# Fitting a minibinder to the strands of a HigB family toxin

This site asks a binder to cover nonpolar side chains on a set of strands while accommodating the polar groups around them. Exposed backbone, asparagines, a lysine and a glutamate all lie close by, and any that lose their water need a suitable partner in return. The target is a bacterial HigB family toxin from a type II toxin-antitoxin system, and the binder is an 84-residue miniprotein.

Target sequence: MNIAGKNLLDEFKKKHADASKWIDNWVADVEGSTWKTPQDIKDKYRSVDFLSNNKVIFDVKGNRYRLEVVVAYNTGSVLVKRIGTHAEYDKWEN

Starting binder: QLYDIDLDAFKNYDEVKSDKKGLKYFIRAIKYSLSYLEKDSGDYIIAKYLYDEMNDPDAEIDNRELNIIKYFAKAGEKLLKADQ

Predicted starting complex, target first:
Amino acid sequence: MNIAGKNLLDEFKKKHADASKWIDNWVADVEGSTWKTPQDIKDKYRSVDFLSNNKVIFDVKGNRYRLEVVVAYNTGSVLVKRIGTHAEYDKWEN
Amino acid sequence: QLYDIDLDAFKNYDEVKSDKKGLKYFIRAIKYSLSYLEKDSGDYIIAKYLYDEMNDPDAEIDNRELNIIKYFAKAGEKLLKADQ
């Protein structure tokens, strides 16, 4: 998959150094992956939430942070929409 | 009315920005692609994000993002030619 919007991840790592290794591993994994269906994501990320087929929320560092992305399965691309603390996630509008 | 710009000739986004005709062609092609995409689709949301980034002179676009841009620009180019 090709990732767009990595600048949000770079900014977040500056504020939350404890997330940096997880984010780097996630980016490497996604860039090495081919996701054709939601099931391909579920097979590797068991605790993901799907707001819809193309809107996915990942758990970062267990329960500390949330990463919301948009997936285009036909294009093989992912857009980083939002990343935040669990408290910020509770306030996100969908 | 054929466009004689090879979208695959651009190796990075700095090359796109340096070619005024190339940059304008990419923007036009993606805009045309957007007009055919369903507004709540993943394709539309990602293409719209990158379209807005291309219209921002301060935006930094990496090679992975350029690959996505090329995908949508090629799709828009085919649609433009079909509508001629």

All structures and effects on binding here are a prediction model's presumably reasonable guesses, not measurements.

The starting binder engages mainly through helices 3 and 4. On helix 3, I45 and I46 meet target V70, with I46 also reaching target S77, V78 and L79. Binder Y49 covers target A4, G5 and L79. On helix 4, R64, E65 and I68 lie along the target's N-terminal segment, while binder Y71 and F72 rest against target T75. Elsewhere, the backbone of binder D40 hydrogen-bonds to target N54, binder D43 hydrogen-bonds to target T75, and binder D62 forms a salt bridge with target K6.

## Helix 4 and the target's N-terminal strand

R64E raises predicted affinity, and this mutant becomes the incumbent, the best design so far and the one on which further mutations are built. The original arginine hydrogen-bonds to target N2 and lies against N2 and E31. Glutamate gives up that hydrogen bond but stays in contact with these residues, and it adds a salt bridge to target K6, contact with target I3 and a hydrogen bond to the I3 backbone. A carboxylate can accept a bond from a backbone NH while pairing with a lysine, which arginine cannot do. These gains apparently outweigh the cost of placing a negative charge near target E31.

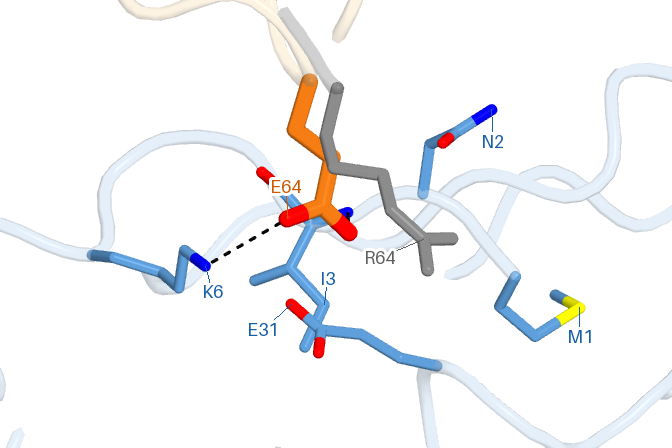
R64E beside target M1, N2, I3, K6 and E31, with the old side chain in gray, the new one in orange and target residues in blue. Throughout, dashed lines are the polar contacts of just the one model drawn; a bond that most other predictions lack is treated as absent in the text.

E65N ranks far lower than the incumbent, so E65 stays. Like glutamate, the asparagine touches target A4 and hydrogen-bonds to the backbone of target G5, so its own contacts do not explain the drop. The differences lie elsewhere: binder E64 loses its bond to the target I3 backbone and its contact with N2, and binder I46 leaves target V70, although binder I68 gains target A4. The shorter side chain may have to shift the binder to reach the same partner, and the loss of charge could also matter.

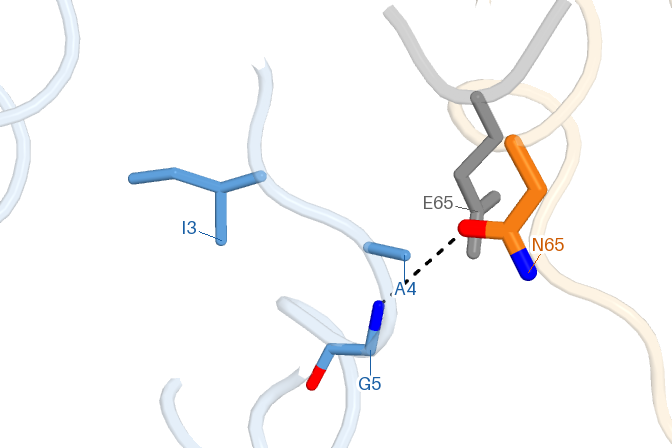
E65N with target I3, A4 and G5.

With E64K, predicted affinity falls, and the glutamate is kept. Lysine lies against target N2 and E31 but makes neither the bond to the I3 backbone nor the salt bridge with K6. A contact gained between binder Y49 and target G5 does not compensate. Although target E31 might seem to invite a positive charge, lysine and arginine both trail glutamate, suggesting that target K6 and the strand backbone are the more useful partners.

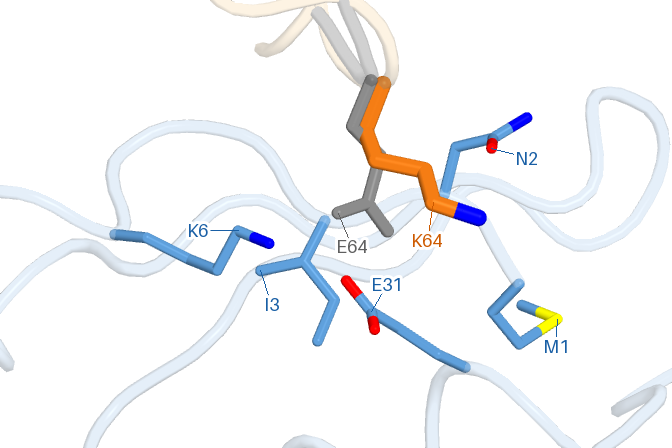
E64K among target M1, N2, I3, K6 and E31.

I68H is predicted to destabilize the complex greatly and is not carried forward. Isoleucine sits against target N2 and S77, spanning the N-terminal strand and a later one. The model cannot place the histidine mutant reliably on the target, so there are no new contacts to interpret. A flat, polar ring may fit poorly in a space that suits a branched hydrocarbon.

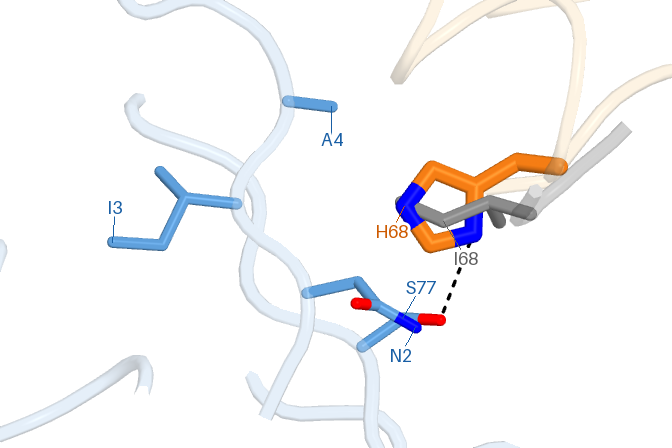
I68H with target N2, I3, A4 and S77.

The E64Y mutant ranks lower, leaving the incumbent in place. Tyrosine keeps contact with target N2 and E31, and binder Y49 picks up target A4, but the links to target I3 and K6 disappear. Removing the like-charge pairing with target E31 is evidently not enough. As with lysine, lying against this polar surface seems worth less than the carboxylate's specific bonds.

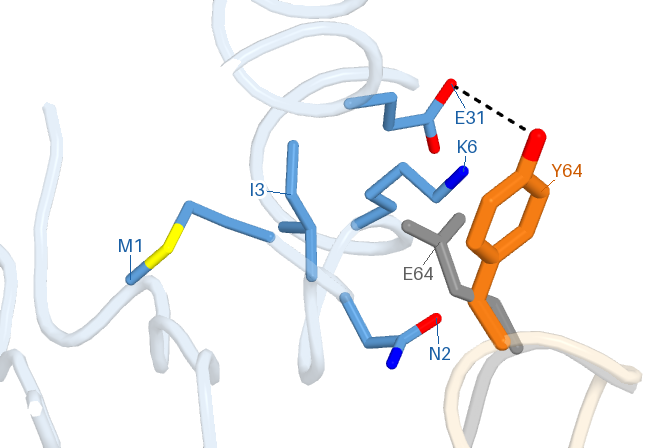
E64Y near target M1, N2, I3, K6 and E31.

Predicted affinity falls steeply for E64W, and E64 again stays. No dependable bound arrangement emerges for this mutant, so the cause is uncertain. Tryptophan cannot replace glutamate's salt bridge to target K6, and its side chain offers no good acceptor for the target I3 backbone. Its bulk may be an added difficulty.

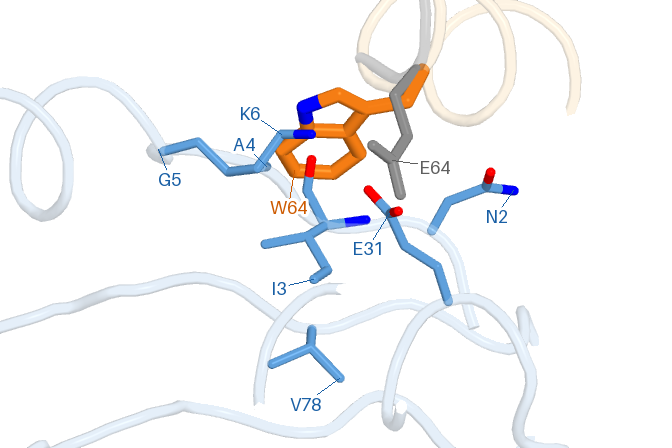
E64W laid onto the earlier design's pose, with target N2, I3, A4, G5, K6, E31 and V78.

## Helices 2 and 3 and the target's loops

G42A is predicted to stabilize the complex, making R64E+G42A the incumbent. Glycine, in helix 3, only grazes target N54, V70, V71 and A72, whereas alanine settles against N54 and A72. The added methyl group plausibly fills a small gap, and alanine also generally favors a helix more than glycine does. The gain comes despite some losses: the binder D40 backbone no longer bonds to target N54, binder I46 leaves target V78, and binder E64 stops packing against target I3 while keeping the hydrogen bond.

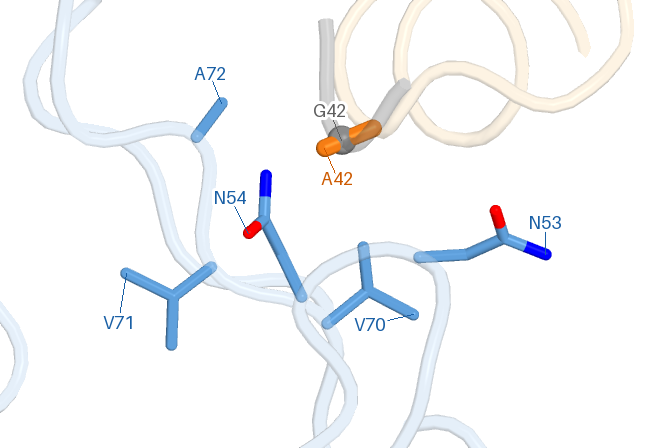
G42A with target N53, N54, V70, V71 and A72.

S33A leaves predicted affinity essentially unchanged and is not adopted. The position lies in helix 2, where neither serine nor alanine makes lasting contact with the target. Removing the hydroxyl therefore appears to take nothing from the interface.

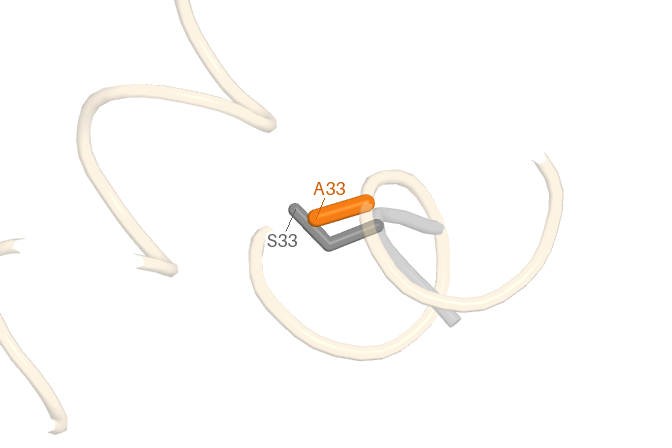
S33A, with no target residue close enough to be drawn.

D43F ranks lower than the incumbent, which keeps its aspartate. This helix 3 residue hydrogen-bonds to target T75 in the starting design, but in the incumbent it only brushes target A72 and T75. Phenylalanine makes fuller contact with them, while binder F72 loses its own contact with target T75. The new ring may simply compete with an existing one for the same surface, so more packing at the mutated position need not improve the interface as a whole.

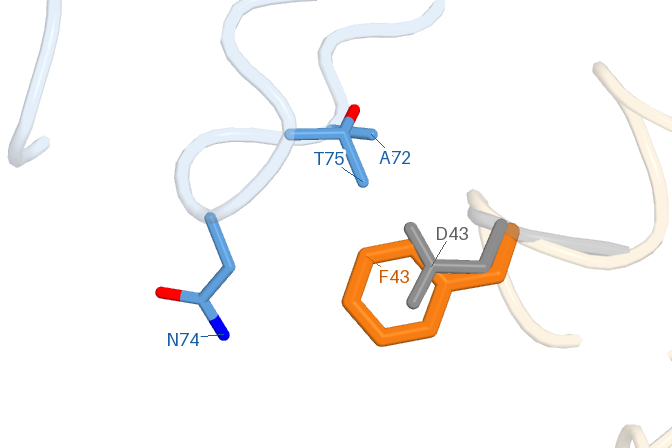
D43F beside target A72, N74 and T75.

## The surfaces around target S77 and A72

I68H, now made on R64E+G42A, sharply lowers predicted affinity and is set aside. This time the contacts can be read. Histidine touches target N2 and S77 as isoleucine does, and adds hydrogen bonds to the N2 backbone and to S77. Binder E64 also regains its packing against target I3. However, binder I46 loses target V70, and binder F72 loses target T75. Accommodating the ring probably disturbs packing by both helices, and the new hydrogen bonds may do little more than replace bonds to water. Isoleucine is strongly preferred with or without G42A.

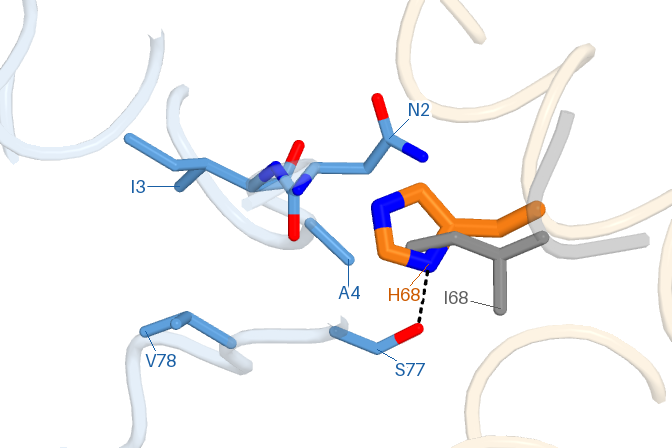
I68H among target N2, I3, A4, S77 and V78.

A42L ranks far lower, and alanine remains. Where alanine fits against target N54 and A72, the leucine mutant yields no trustworthy placement of the binder. Crowding is the likely reason, though no contacts confirm it. With alanine ahead of both glycine and leucine, this spot seems to have room for a methyl group but not for a large branched chain.

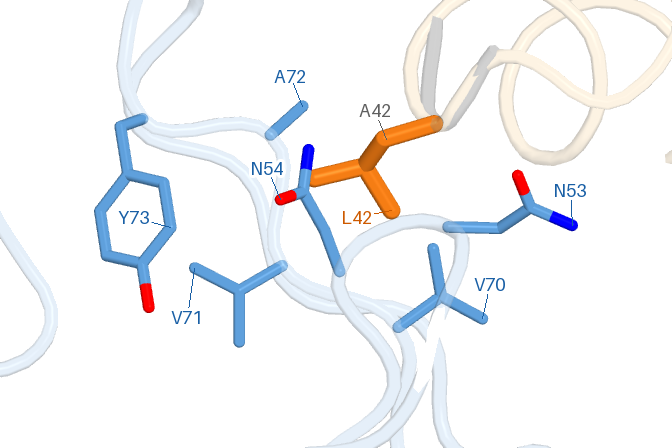
A42L laid onto the earlier design's pose, with target N53, N54, V70, V71, A72 and Y73.

## Along binder helices 2 and 4

K24R ranks about level with the incumbent, so lysine stays. This helix 2 mutation preserves the positive charge, and neither side chain engages the target consistently. The extra hydrogen-bond donors of arginine apparently find no partner across the interface.

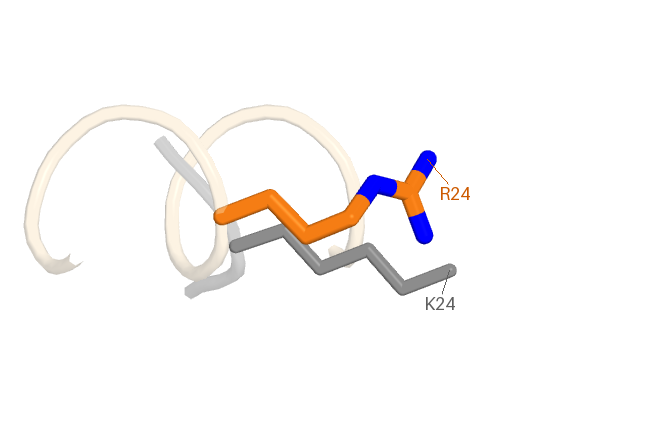
K24R, with no target residue near enough to show.

L34M is predicted neither to stabilize nor to destabilize the complex appreciably, and it is not kept. Leucine and methionine alike lack a persistent target contact at this helix 2 position. The binder seems to tolerate an exchange between nonpolar side chains of similar size here.

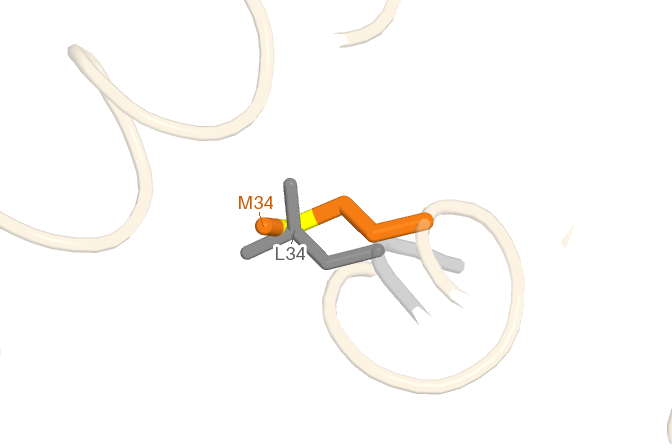
Close-up of L34M, with no target residue in drawing range.

With A75L, predicted affinity holds about steady, and the incumbent stands. Binder position 75 lies on helix 4, about a turn beyond Y71 and F72, but neither alanine nor the longer leucine holds a contact with the target. Added nonpolar bulk presumably does little without a surface to cover, even on a helix that forms part of the interface.

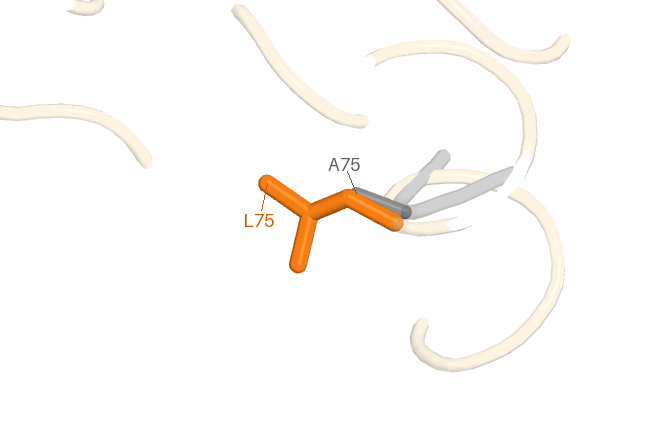
A75L, with no target residue close enough to appear.

K21E makes no clear difference to the ranking and is left out. It reverses a charge on helix 2, where neither residue has a regular partner on the target. The contrast with R64E suggests that the earlier gain comes from where the carboxylate sits, rather than from a more negative binder overall.

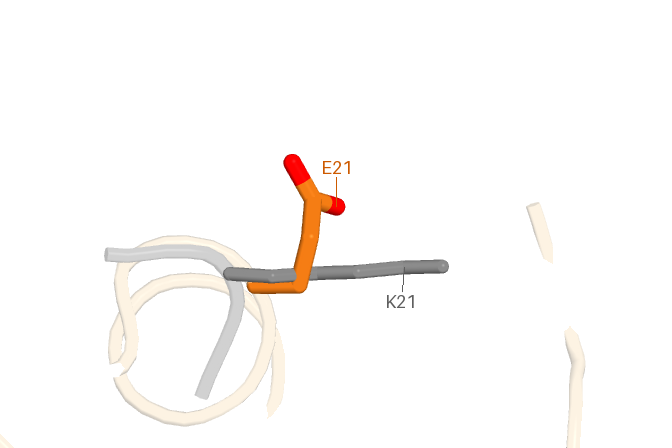
Close-up of K21E, with no target residue near enough to be drawn.

E64W, now made on R64E+G42A, is predicted to destabilize the complex, so glutamate is retained. Tryptophan lies against target N2 and E31 and forfeits the bond to the I3 backbone and the salt bridge with K6. Binder D62 pairs with target K6 instead, and binder N67 gains a hydrogen bond to target N2, but these do not make up the loss. The drop is less severe than without G42A, and the ring can evidently be accommodated here. Missing carboxylate chemistry is therefore a more consistent explanation than size alone, and it also fits arginine, lysine and tyrosine.

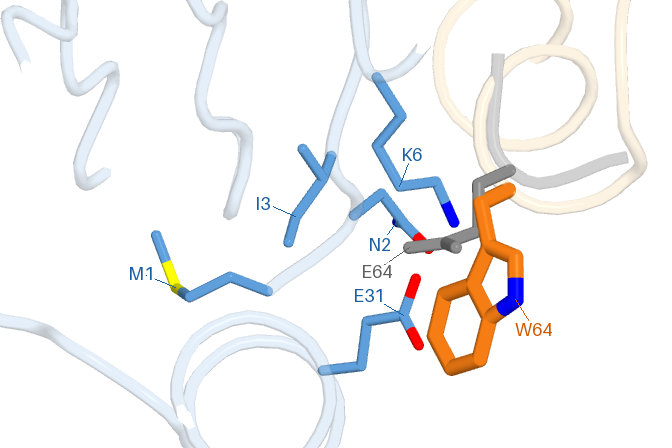
E64W beside target M1, N2, I3, K6 and E31.

## The whole interface

The best design overall is R64E+G42A. It ranks far higher than the starting binder, and its interface is predicted with confidence.

Final binder: QLYDIDLDAFKNYDEVKSDKKGLKYFIRAIKYSLSYLEKDSADYIIAKYLYDEMNDPDAEIDNEELNIIKYFAKAGEKLLKADQ

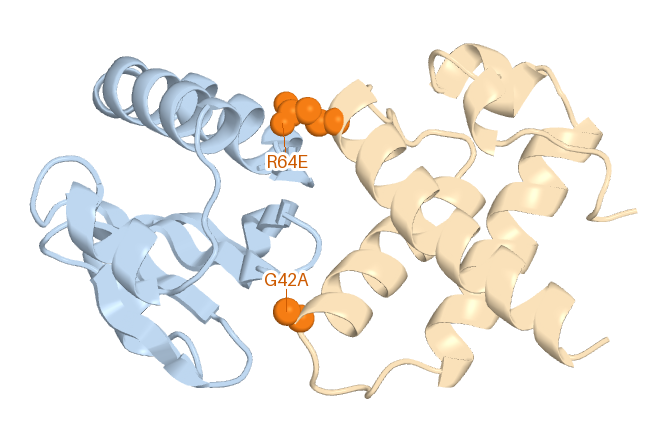
The whole final complex, with the target in pale blue, the binder in pale orange and the side chains changed by R64E+G42A as orange spheres.

The predictions favor a largely nonpolar center, with binder I45 and I46 on target V70, I46 also on target S77 and L79, and binder Y49 over target A4, G5 and L79. Binder Y71 and F72 cover target T75. None of these binder positions is mutated here, so the case for their aliphatic and aromatic side chains rests on modelled contacts alone.

Among the tested binder positions, the predictions favor a small alanine at 42 against target N54 and A72, and a nonpolar isoleucine at 68 against target N2 and S77. They favor glutamate at 64, reaching target K6 and the I3 backbone, and glutamate at 65, reaching the target G5 backbone. They disfavor basic or aromatic residues at 64, the shorter, neutral asparagine at 65, histidine at 68, leucine at 42 and phenylalanine at 43. The mutations tried away from the interface make little difference. What this target is predicted to reward is a close fit over its strands, with polar groups placed to meet its backbone and lysine without disturbing that fit.